# Nanobody design against a PilZ domain-containing protein

The target is a PilZ domain-containing protein from Novosphingobium.

Target sequence: MTTGRRGNGRLHVRLPARLVTHTATRQVVLSDLSCNGARVLMHEPLAIGCEVVLEWDRFDAFGTVVWCHADRSGIAFIDPVEKAVLIATRALDDRARLPQDRELVRQVAKRWVEGSARL

Starting nanobody, numbered sequentially: QVQLQESGGGLVQAGGSLTLSCAVSGLTFRIVAMGWFRQAPGKEREFVAAIGLSGGSTYYTDSVKGRFTISRDNAKNTVFLQMNSLKPEDTAVYYCAAREPGYSIEDEDEDAYSYWGQGTQVTVSS

In silico complex, binder last:
Amino acid sequence: MTTGRRGNGRLHVRLPARLVTHTATRQVVLSDLSCNGARVLMHEPLAIGCEVVLEWDRFDAFGTVVWCHADRSGIAFIDPVEKAVLIATRALDDRARLPQDRELVRQVAKRWVEGSARL
Amino acid sequence: QVQLQESGGGLVQAGGSLTLSCAVSGLTFRIVAMGWFRQAPGKEREFVAAIGLSGGSTYYTDSVKGRFTISRDNAKNTVFLQMNSLKPEDTAVYYCAAREPGYSIEDEDEDAYSYWGQGTQVTVSS
Repeated sequence: MTTGRRGNGRLHVRLPARLVTHTATRQVVLSDLSCNGARVLMHEPLAIGCEVVLEWDRFDAFGTVVWCHADRSGIAFIDPVEKAVLIATRALDDRARLPQDRELVRQVAKRWVEGSARL
Repeated sequence: QVQLQESGGGLVQAGGSLTLSCAVSGLTFRIVAMGWFRQAPGKEREFVAAIGLSGGSTYYTDSVKGRFTISRDNAKNTVFLQMNSLKPEDTAVYYCAAREPGYSIEDEDEDAYSYWGQGTQVTVSS
């Protein structure tokens, strides 16, 4: 099990998530999470400065897109998420490493790559 | 300014159904979830259900699971509570509420919600 160091405050995960913009909701993959931000995988980048709400499991966070590179985008949260959220998200990712949970994440990423569901 | 207005309340027979609506105006993008609460006569206001901004996350208090469904239509800025298999103990004033970031969809504490409607009465007769 590879976990982020406590001093980093950054989790490497692979979880289904939703990115809500003013115009649409996108299915994305949450790949990294810290108290101050996230990295997501998504098919089509959003404009830098775009306001977004990231939703995963029972959690939400409001922020803006601060960079994009290929299929990856970084989100800076306006209000930091609590460390308890990181701990809970770690537990979700641990379950997602079971074969059936990994298949769900794989299917979300596949749908994202194929451009499905956004329109 | 965020304003919430409930509608759809009324009198219904036990076992019946009713749909509540909550119209949202003055919406800001920081409203990341909506919820329904209810207050029965002589009781504290209690959580019923919540829905995230996308509509993809929902949560229900145990007493309504399987009977109530929360949904939303973001094009119309409206949140709905479909109430089926109603019981006399569902009689209450129902309030729509809106929440900013910093909480979980599973938080039932009314202090998590910053904006409130005026309420709509639901009366379930036996």

Nothing was measured in a lab: all structures and outcomes are computed predictions.

## Round 1: Y103G/D111S

In the binder's CDR3, Y103 grazed target D60 and D111 had no stable contact. Together, Y103G/D111S improved predicted engagement and became the template, the design on which further changes were made. G103 hydrogen-bonded to D60 backbone to backbone, and the pose shifted, bringing binder R30 onto target H22 and T23. Glycine may allow a closer approach, although the two changes were not separated.

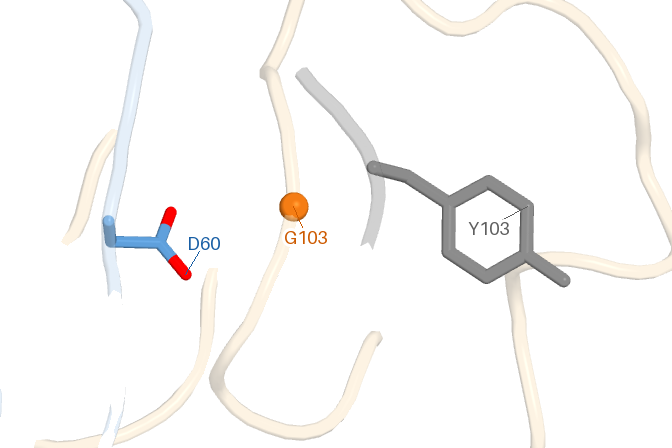
Y103G beside target D60, with the old side chain gray, the new one orange and target residues blue. The close-ups each come from a single predicted structure, whose polar contacts are dashed; only those that persist from model to model count as bonds in the text.

## Round 2: R30A

R30, in CDR1, lay against target V20, H22, T23 and A24, hydrogen-bonding to T25 and the H22 backbone. Against the template, R30A was predicted to be far weaker. Alanine only brushed V20, probably lacking the reach and polar tip this patch required.

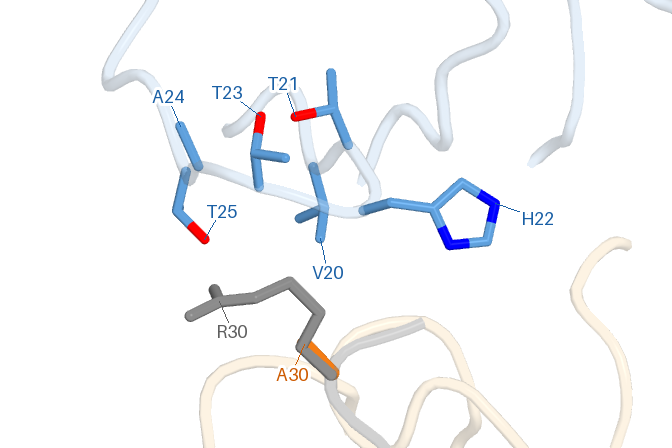
R30A with target residues V20 through T25.

## Round 3: G52S

G52, in CDR2, lightly touched target E55. G52S increased predicted affinity and was carried forward. Serine merely skimmed target R18 and E55, which hardly explains the gain. The pose also shifted, with binder F29 settling on target T21, H22 and E51 as R30 left.

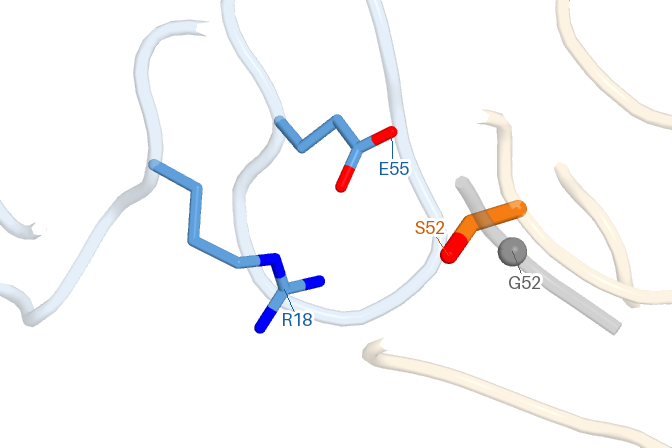
G52S near target R18 and E55.

## Round 4: S104D

Binder S104 rested on target F59. One would expect the S104D variant to bind about as tightly as the template, which stayed. Aspartate added packing and a salt bridge with target R58, but the cost of shedding water may have offset them.

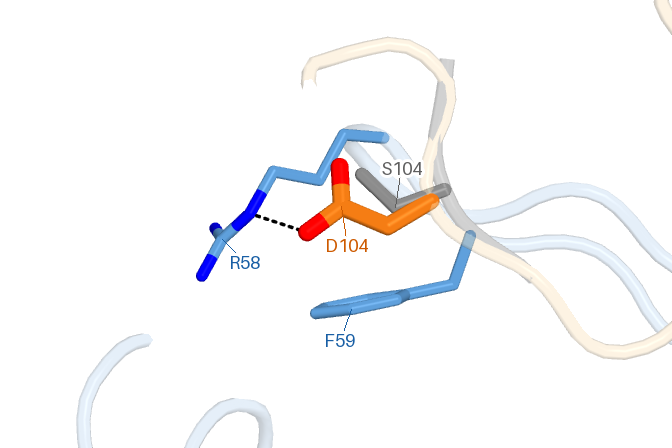
S104D with target R58 and F59.

## Round 5: R30K/L53T/G102P

Binder R30 now lacked a stable contact. L53 packed on target V20 and V53 and made a backbone hydrogen bond to E55, while G102 bonded to target D60 through its backbone. R30K/L53T/G102P was predicted to strengthen binding and became the template.

K30 lay on target H22 and bonded to its backbone, T53 preserved leucine's contacts, and P102 packed on target A61 and D79. Binder I31 gained target V53 and F62, and P101 gained D60, while F29 left its patch. Proline may have stiffened CDR3 favorably, but this round alone could not apportion credit.

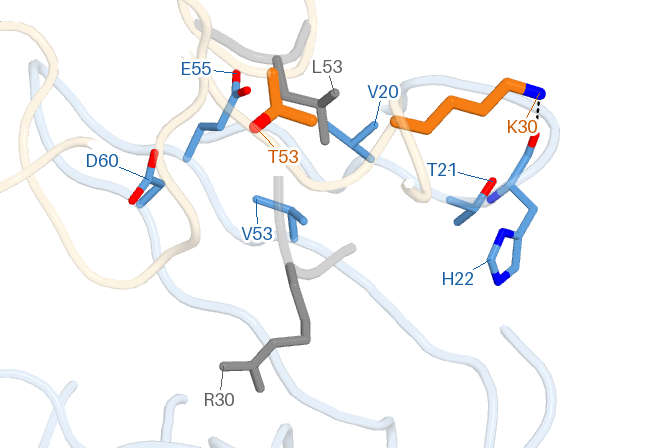
L53T and R30K with target V20, T21, H22, V53, E55 and D60.

## Round 6: T53A/R99Y

Binder T53 covered target V20 and V53, and R99 formed a salt bridge with target D60. The T53A/R99Y variant was predicted to bind far worse and was dropped. Alanine kept the backbone bond to target E55 but lost the packing. Tyrosine packed and hydrogen-bonded against D60 without pairing charges. Either loss could have been responsible.

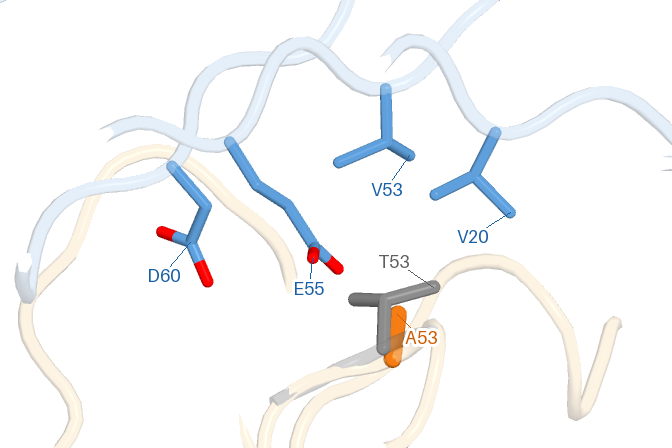
T53A with target V20, V53, E55 and D60.

## Round 7: G103H

Binder G103 held target D60 through backbone hydrogen bonds. G103H sharply reduced predicted engagement relative to the template. Those bonds survived, so the contacts did not explain the decline. The loop may need a backbone shape that glycine adopts most easily.

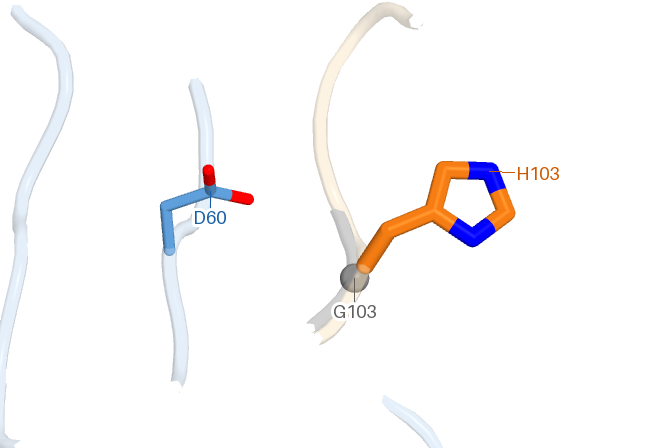
G103H beside target D60.

## Round 8: S52T/G103S/S104R

Binder S52 skimmed target R18 and E55, G103 bonded to D60, and S104 lay on R58 and F59. Compared with the template, S52T/G103S/S104R was computed to be much weaker.

T52 made no stable contact, S103 lost the backbone-to-backbone pairing while still bonding to D60, and R104 swapped its packing for a salt bridge with target E82. The pose moved, and binder K30 and I31 lost packing. Disturbing CDR3 was a plausible cause, though no change was isolated.

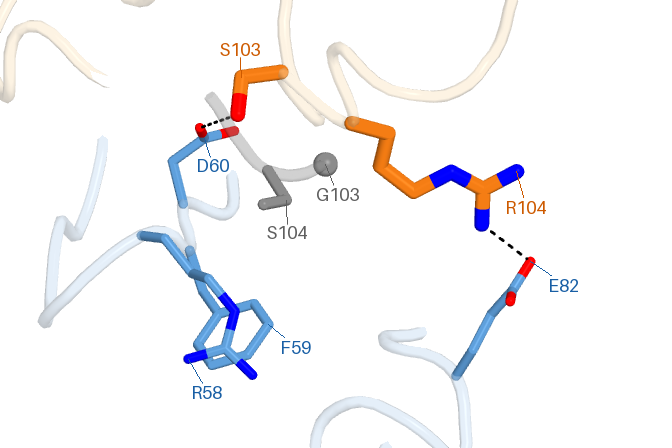
G103S and S104R with target R58, F59, D60 and E82.

## Round 9: S52Y/P101S

Binder S52 sat at the edge of target R18 and E55, while P101 packed on D60, A61 and F62. S52Y/P101S greatly decreased predicted affinity and was not kept. No reliable pose emerged. Tyrosine may have crowded the interface, or serine may have sacrificed proline's packing and rigidity.

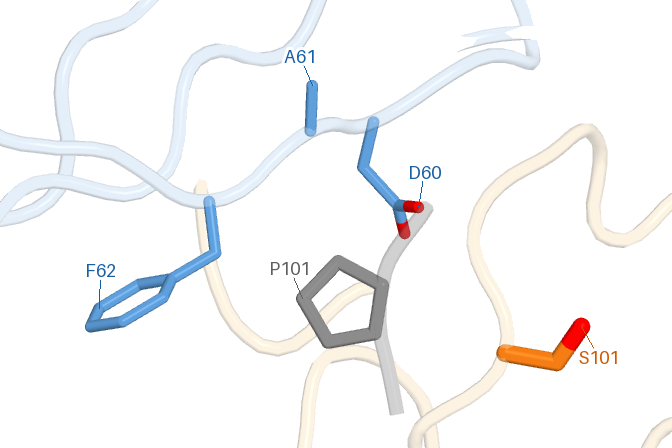
P101S laid onto the template's pose, with target D60, A61 and F62.

## Round 10: S52F/S104E

Binder S52 made only glancing contact, and S104 rested on target R58 and F59. One would expect S52F/S104E to bind far more weakly than the template. Its placement was again uncertain. Since an acid at 104 had been tolerated in round 4, suspicion fell on aromatic bulk at 52, shared with round 9 but never tested alone.

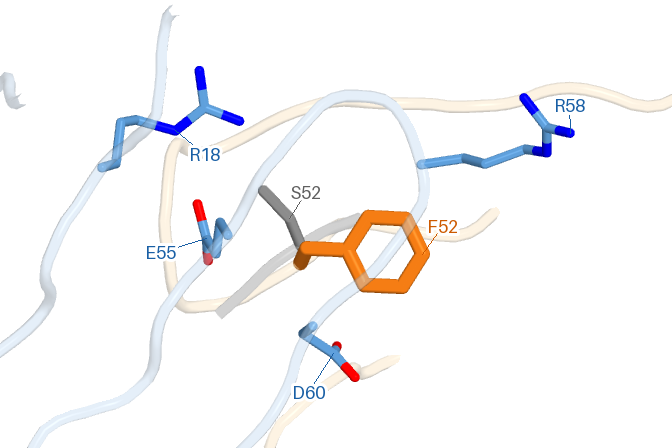
S52F laid onto the template's pose, with target R18, E55, R58 and D60.

## Round 11: E106Y

Binder E106 packed against target R58 and formed a salt bridge with it. E106Y was predicted to leave binding essentially unchanged, so the template stood. Tyrosine retained only the packing, suggesting that the charge was dispensable or that the ring compensated.

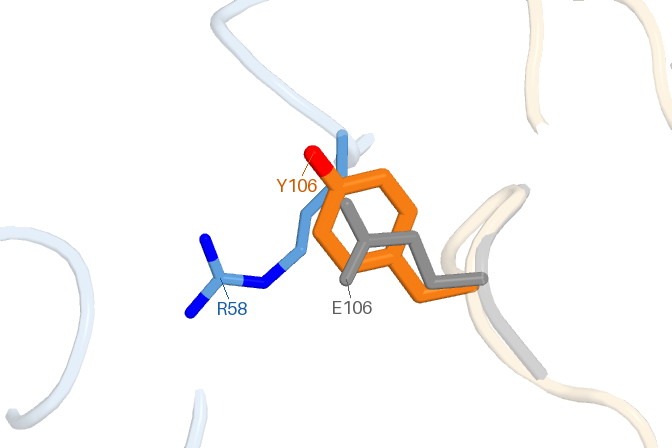
E106Y beside target R58.

## Round 12: P102G

Binder P102 nestled against target A61 and D79. The P102G variant bound much worse in the prediction and was set aside. Glycine regained backbone bonds to target D60 but lost proline's packing. This single reversal showed that proline mattered, probably through both surface fit and loop rigidity.

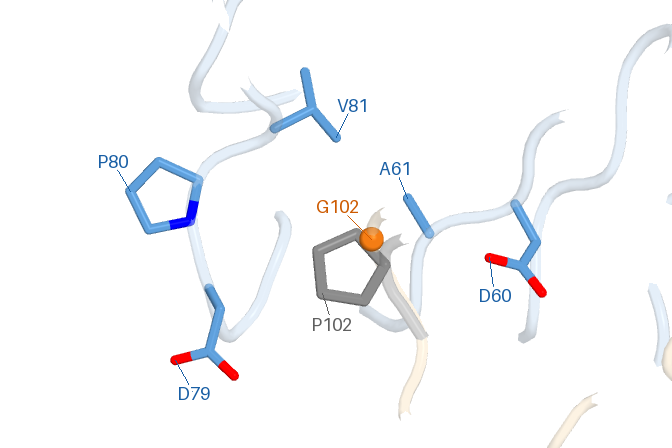
P102G with target D60, A61, D79, P80 and V81.

## Round 13: T53L/P102G/S111D

Binder T53 touched target V20, V53 and E55, P102 touched A61 and D79, and S111 had no lasting partner. T53L/P102G/S111D reduced predicted engagement, and the template remained.

L53 kept threonine's contacts, G102 bonded to target D60, and D111 stayed unengaged. In CDR1, F29 returned to the target as K30 and I31 lost packing. The decline was milder than with P102G alone, so the other changes may have partly cushioned proline's loss.

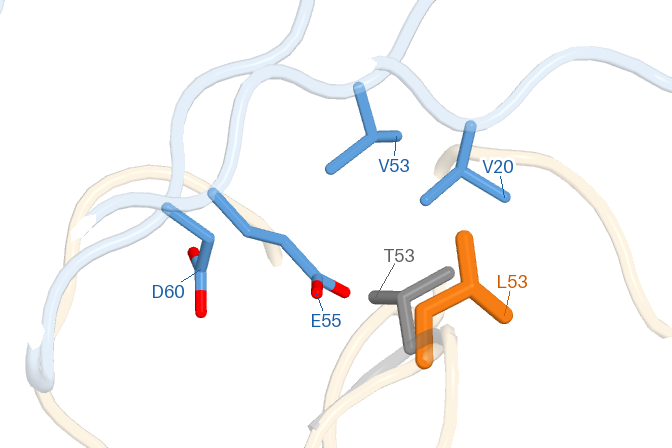
T53L with target V20, V53, E55 and D60.

## Round 14: I105L

Binder I105 packed on target R58 and paired with its backbone. I105L and the template were predicted to be roughly equivalent, and the change was not adopted. The backbone bond persisted while both 104 and 105 lost packing on R58, suggesting that the main chain mattered more here.

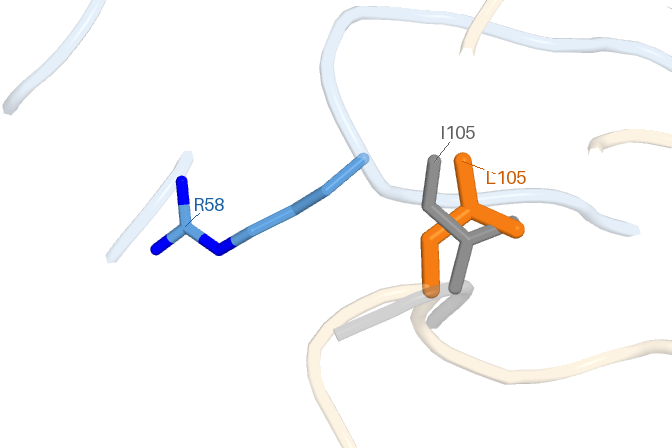
I105L beside target R58.

## Round 15: G103D

Binder G103 was hydrogen-bonded to target D60 through its backbone. G103D greatly decreased predicted affinity and was discarded. No dependable pose was found. Repulsion from D60 may have contributed, but histidine's result suggested a broader difficulty with side chains here.

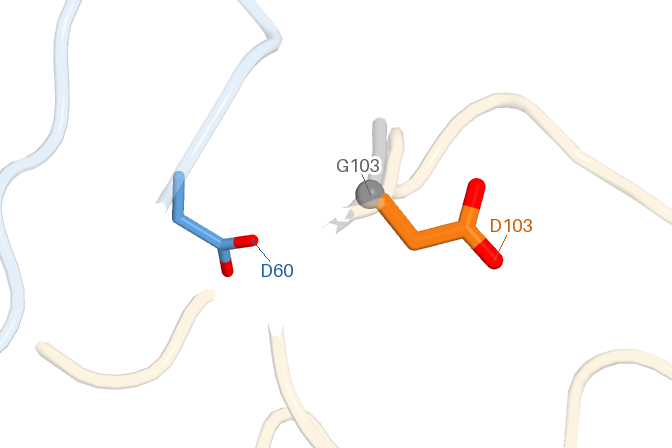
G103D laid beside target D60.

## The final design

The best design was the round 5 template, carrying R30K/G52S/L53T/G102P/Y103G/D111S. It had a confidently modelled interface and was predicted to bind far better than the start.

Final sequence: QVQLQESGGGLVQAGGSLTLSCAVSGLTFKIVAMGWFRQAPGKEREFVAAISTSGGSTYYTDSVKGRFTISRDNAKNTVFLQMNSLKPEDTAVYYCAAREPPGSIEDEDESAYSYWGQGTQVTVSS

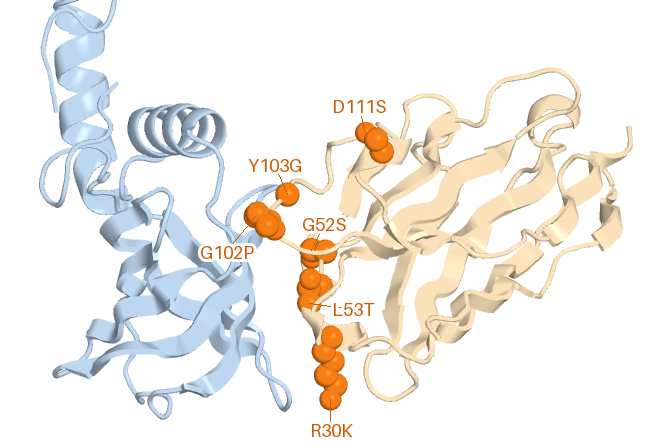
The final complex, with the target pale blue, the binder pale orange and changed side chains as orange spheres.

## What this target wants

The predictions favor a CDR3 that follows target R58 through F62, with proline at binder 102 against A61 and D79, and glycine at 103 pairing with D60's backbone. They also support keeping P101 and the R99 salt bridge to D60, though each was replaced only alongside another change. Binder 104 to 106, near target R58, individually tolerated aspartate, leucine and tyrosine respectively.

In CDR2, the predictions favor a small serine at 52 and enough side chain at 53, threonine or leucine, to cover target V20 and V53. Binder S54 and S57 supplied hydrogen bonds to target R18, and S54 also to E55, but neither was varied. In CDR1, a long, polar side chain at 30 suited target H22, with I31 on V53 and F62.

The changes to avoid are trimming 30 to alanine, replacing P102 with glycine and adding a side chain at 103, and probably also alanine at 53 or an aromatic ring at 52.